# Mutating a minibinder against a Deinococcus Pleckstrin homology domain

The target, from a bacterial Pleckstrin homology domain-containing protein of Deinococcus: MITLTFGPNTLILDVMGLDRLWSLKSHLELPLSHIQQVRVEEQAAIPWKEGLRAPGTHLPGVLAAGTFYTHGRKVFADIREGQPALVLELHHESYDQLIFQTDDLQADLLRIREALPS

The starting design, a 66-residue minibinder: DEISAEEFVELFSRVFEELAKNMSDDEREEMIEYFQDLFLEWRSKGGSRRTFAELYARFVRRFGRR

Folding the sequences together gives this model.
């Protein structure tokens, strides 16, 4: 579970609870101007790929938390698979995409959209 | 006679959190890899409560002597 905090020009993502252990990350911060798109993925999942390991935890069909490399992109995920998640498409960042879940996904979708620069 | 994948994670989470408190980052990564391997083994053997109990005992034996 991720909690969002909005600064004047930044978005802070805090990883909550045991997900800090599963993802091996507690915090991400980025400029709002680096967010190209926000959307909802109704059935979020990370493709399982044997033989490649990245920092974090992947229990296929259950949990994806950490850093993943998929389709030539670097992705941070903190999701319970098969459930709706927010997706941020990024530029000028080391991650190409952030995929995560919050307590009120629709409210946070709107908050991010309202905060994006025109 | 079965447990769910969610129950598997929940039951492990209590011992996992306690053990992780006193671990280095490298030790935590090792424990996570071992846990992932146990999850896959448990699922491949039908996800039974009996298999879970065997794997849980192995996990505690491997990491519980800190």
């Amino acid at each position: 579970m991720i909690t969002l905090t909005f600064g004047p020009n930044t978005l802070i993502l805090d990883v909550m609870g045991l997900d800090r252990l599963w993802s091996l990350k507690s915090h991400l911060e980025l400029p709002l101007s680096h967010i190209q798109q926000v959307r909802v993925e109704e059935q979020a999942a990370i493709p399982w790929k044997e033989g490649l390991r990245a920092p974090g935890t992947h229990l296929p069909g259950v949990l994806a938390a950490g850093t993943f490399y998929t389709h030539g992109r670097k992705v941070f995920a903190d999701i319970r698979e098969g459930q709706p998640a927010l997706v941020l498409e990024l530029h000028h960042e080391s991650y190409d995409q952030l995929i995560f879940q919050t307590d009120d996904l629709q409210a946070d979708l709107l908050r991010i959209r309202e905060a994006l620069p025109s | 006679d079965e447990i769910s994948a969610e129950e598997f994670v929940e039951l492990f989470s209590r011992v996992f959190e306690e053990l992780a408190k006193n671990m280095s980052d490298d030790e935590r990564e090792e424990m996570i890899e071992y846990f992932q391997d146990l999850f896959l083994e448990w699922r491949s053997k039908g996800g039974s409560r009996r298999t879970f109990a065997e794997l849980y005992a192995r996990f505690v034996r491997r990491f519980g002597r800190r």

The site is largely hydrophobic. It includes the target's helical Leu18, Leu21 and Trp22, the nearby loop residue Leu24, and a stretch of strand and loop from Gly56 to Val62, with Trp48 and Arg53 also in reach. The binder meets it with its first two helices.

All structures and binding effects described here come from prediction rather than measurement. Each trial makes one mutation in the baseline, the best design so far.

## Trial 1: Q36P

The likely effect of Q36P is that binding gets much weaker. Gln36, in the binder's second helix, rests against the target's Thr57 and Leu59 and hydrogen-bonds to the backbone of His58. With proline, no reliable bound structure emerges. Proline cannot make that hydrogen bond and tends to bend helices, so either problem could be responsible.

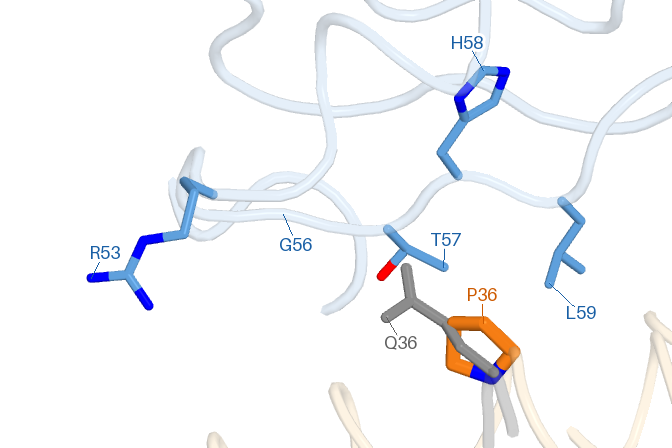
Q36P beside the target's Thr57, His58 and Leu59, with the old side chain in gray, the new one in orange and target residues in blue. Throughout, dashed lines are the polar contacts of just the one model drawn; the text follows the consensus of the predictions, so the two can differ.

## Trial 2: A5P

A5P is predicted to make no real difference to binding. Ala5 only grazes the target's Val62, and proline sits against it more fully, to no evident benefit. This is the start of the first helix, where proline is usually tolerated. The baseline keeps alanine.

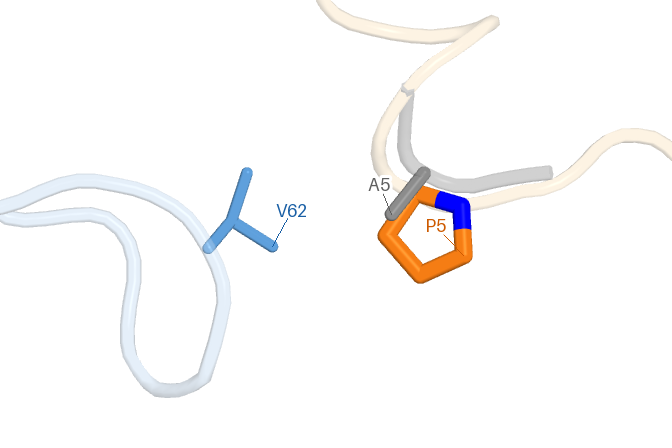
A5P and the target's Val62.

## Trial 3: D37M

Consider D37M: predicted affinity stays about level with the baseline. Neither side chain makes lasting contact with the target from this spot in the second helix. The binder's Leu40 loses touch with the target's Pro60, at no apparent cost. The mutation is not kept.

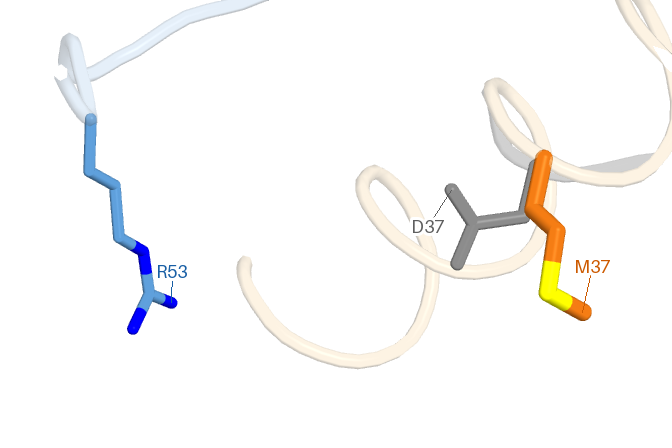
D37M with the target's Arg53.

## Trial 4: V9G

Introducing V9G sharply decreases predicted affinity. Val9, in the first helix, only brushes the target's Trp22, Leu59 and Val62, yet the glycine variant has no convincing binding pose. Such light contacts hardly explain the loss. Glycine may destabilize the helix or leave a gap beside these hydrophobic residues.

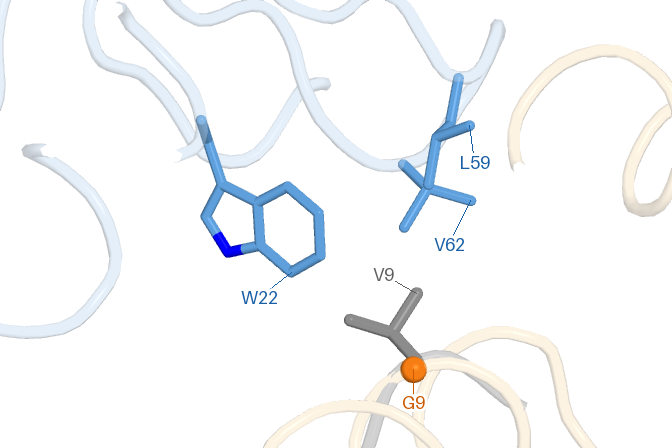
V9G, laid onto the earlier design's pose, with the target's Trp22, Leu59 and Val62.

## Trial 5: E17K

The E17K variant is expected to keep roughly the same affinity. Both side chains lean on the target's Leu18 from the first helix. The contact plausibly uses their hydrocarbon stems, leaving the charge at the tip unimportant. Glu17 stays.

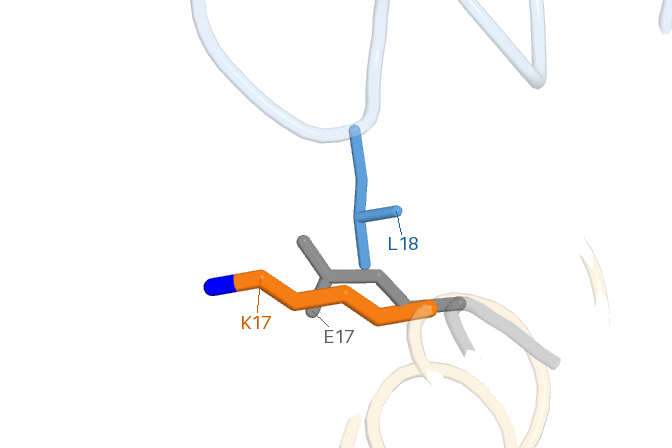
E17K beside the target's Leu18.

## Trial 6: E29K

The likely effect of E29K is that binding gets neither stronger nor weaker. Lysine lies against the target's Leu24 from the second helix, as glutamate does. A nonpolar partner gives little reason to prefer either charge, and the baseline is unchanged.

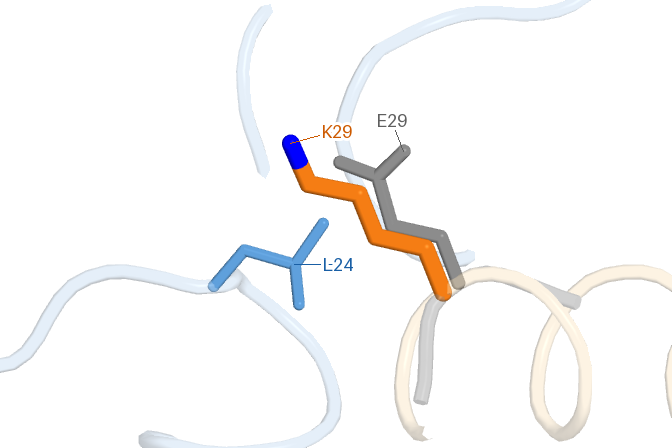
E29K beside the target's Leu24.

## Trial 7: I32L

I32L is predicted to improve binding. Ile32, in the second helix, contacts the target's Leu21, Leu24 and Thr57. Leucine keeps Leu21 and Leu24 but trades Thr57 for Trp22. It branches farther from the backbone, which may help it nestle against the tryptophan ring, and it generally suits helices better. I32L joins the baseline.

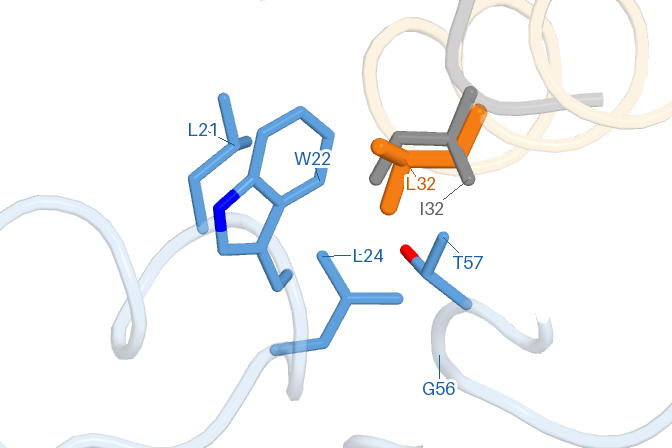
I32L among the target's Leu21, Trp22, Leu24 and Thr57.

## Trial 8: F39D

With F39D, computed affinity falls far below the baseline. Phe39 covers the target's Leu59 and Val62 from the second helix, and the aspartate variant cannot be placed on the target with confidence. A short, charged side chain presumably loses that hydrophobic packing and is costly to bury.

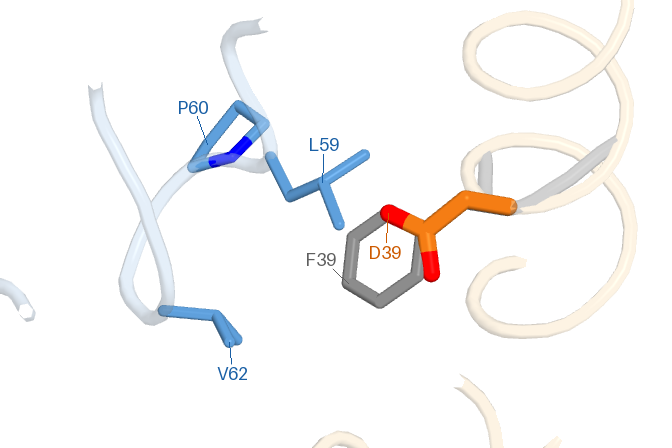
F39D, laid onto the earlier design's pose, with the target's Leu59, Pro60 and Val62.

## Trial 9: E6R

Introducing E6R leaves predicted affinity essentially unchanged. Neither glutamate nor arginine engages the target consistently from this early position in the first helix, which probably explains the indifference to charge. Glu6 remains.

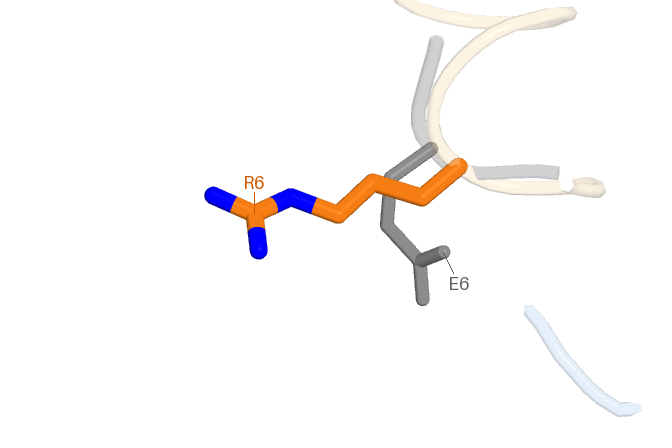
E6R, with no target residue close enough to draw.

## Trial 10: L32F

The L32F variant is predicted to lose a great deal of affinity. Leu32 fits against the target's Leu21, Trp22 and Leu24, whereas phenylalanine yields no trustworthy complex. Its rigid ring may be too bulky for a space that accepts isoleucine and leucine.

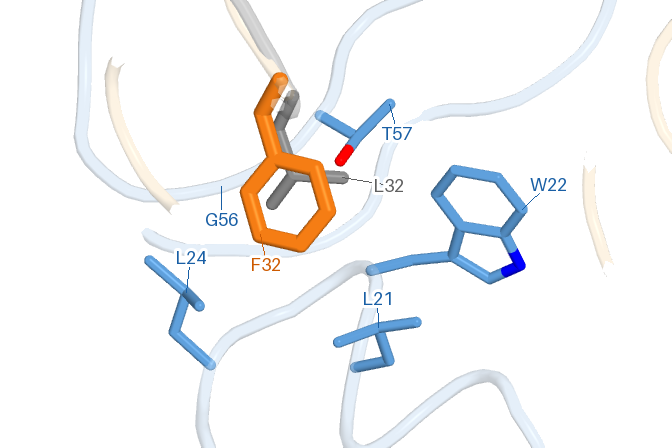
L32F among the target's Leu21, Trp22 and Leu24.

## Trial 11: F35I

The likely effect of F35I is that binding gets far weaker. Phe35, in the second helix, bridges the target's Trp22 and Leu59, but isoleucine reaches only Trp22. The binder's Arg28 and Leu32 also lose the target's Leu21. New contacts do not compensate: the binder's Ser13 hydrogen-bonds to Trp22, and Leu32 meets Gly56. The smaller side chain seems to let the interface shift.

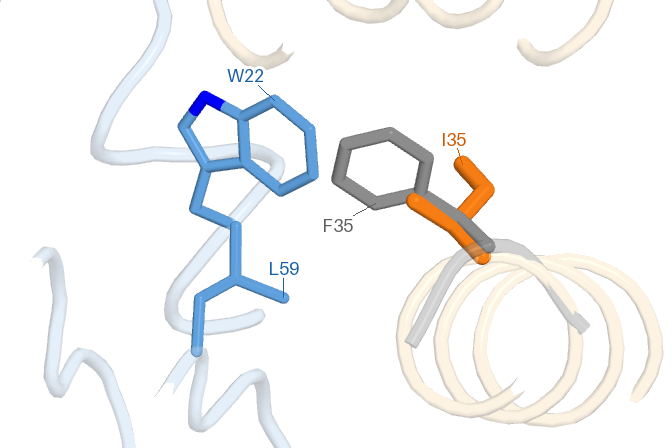
F35I with the target's Trp22 and Leu59.

## Trial 12: S13P

S13P is expected to impair binding severely. Ser13 skims the target's Leu18 and Trp22, while proline presses on Leu18 alone. That small change does little to explain the result. A likelier cause is that proline, midway along the first helix, breaks the backbone hydrogen bonding.

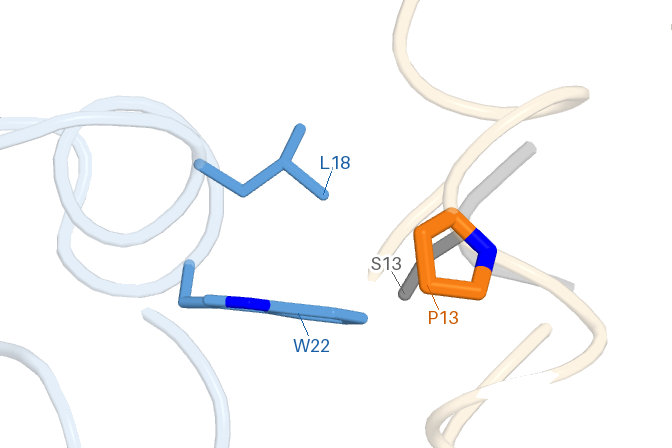
S13P near the target's Leu18 and Trp22.

## Trial 13: L32R

Consider L32R: modelled affinity is lower than the baseline's. Arginine keeps the target's Trp22 and hydrogen-bonds to Thr57 and the Gly56 backbone, but gives up Leu21 and Leu24. The binder's Ala20 and Glu29 also lose Leu21 and Leu24, respectively. Flexibility may let arginine fit where phenylalanine does not, but its polar bonds apparently cannot repay the lost packing.

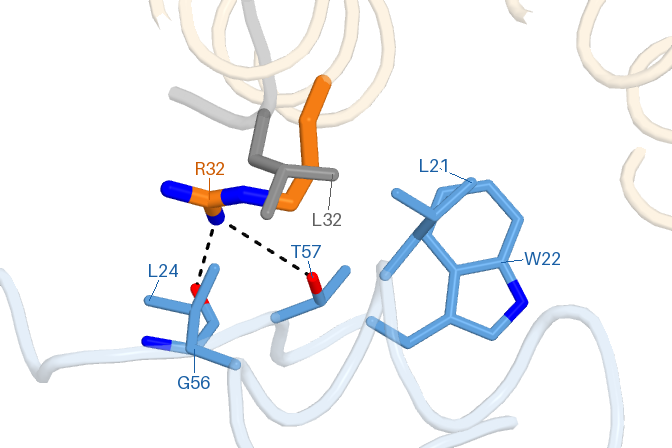
L32R among the target's Leu21, Trp22, Leu24, Gly56 and Thr57.

## Trial 14: F35L

Introducing F35L greatly decreases predicted affinity. Like isoleucine, leucine holds the target's Trp22 but misses Leu59. The binder's Arg28 and Leu32 again part from Leu21, while Glu17 picks up Leu21 and Leu32 meets Gly56. Two differently branched side chains giving the same result suggests that this position needs the reach of the aromatic ring.

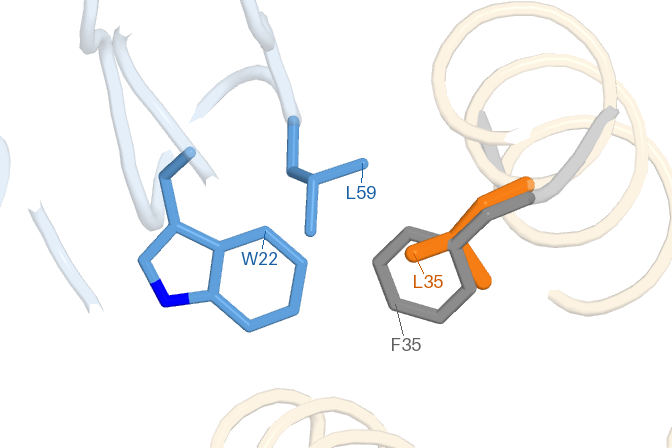
F35L with the target's Trp22 and Leu59.

## Trial 15: F16H

The F16H variant is predicted to gain affinity. In the first helix, histidine contacts the target's Leu21 and Trp22, just as phenylalanine does. The binder's Leu32 adds a contact with Gly56, but it does so in both Phe35 variants too, so the contacts leave the gain unexplained. A smaller, more polar ring may simply fit better here. F16H joins the baseline.

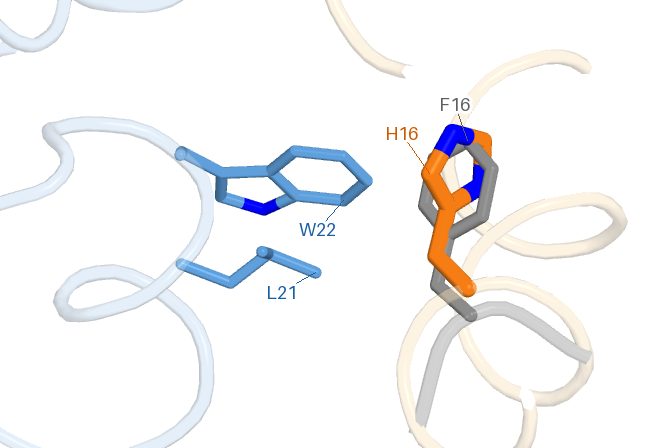
F16H beside the target's Leu21 and Trp22.

## Trial 16: A5P

On this baseline, the likely effect of A5P is again that binding barely changes. This time proline, like alanine, only grazes the target's Val62. Ala5 stays.

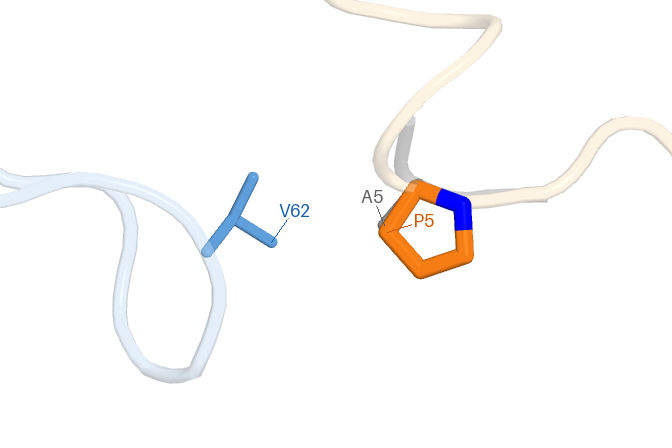
A5P near the target's Val62.

## What this target wants from a binder

The best design carries I32L and F16H and is predicted to bind far better than the start, with a confidently modelled interface.

Its sequence: DEISAEEFVELFSRVHEELAKNMSDDEREEMLEYFQDLFLEWRSKGGSRRTFAELYARFVRRFGRR

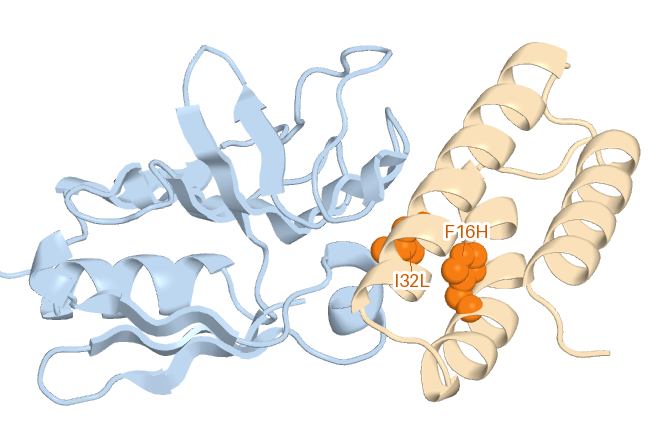
The final complex, with the target in pale blue, the binder in pale orange and the side chains that differ from the start as orange spheres.

The predictions favor a closely fitted hydrophobic center on the binder's second helix. Position 32 does best with leucine, against the target's Leu21, Trp22 and Leu24. Position 35 favors phenylalanine, spanning Trp22 and Leu59, and Phe39 covers Leu59, Pro60 and Val62. On the first helix, histidine is preferred to phenylalanine at position 16.

Polar contacts accompany this packing. The binder's Gln36 hydrogen-bonds to the target backbone at Gly56 and His58, Arg43 bonds to the Pro60 backbone, and Glu33 forms a salt bridge with Arg53. The binder's Leu40 adds packing against Trp48 and Pro60. Of these binder residues, only Gln36 is mutated in a trial, so the value of the others is untested.

The predictions argue against phenylalanine or arginine at binder position 32, leucine or isoleucine at 35, aspartate at 39, glycine at 9, and mid-helix proline at 13 or 36. Positions 5, 6, 17, 29 and 37 tolerate the substitutions tried but gain nothing from them.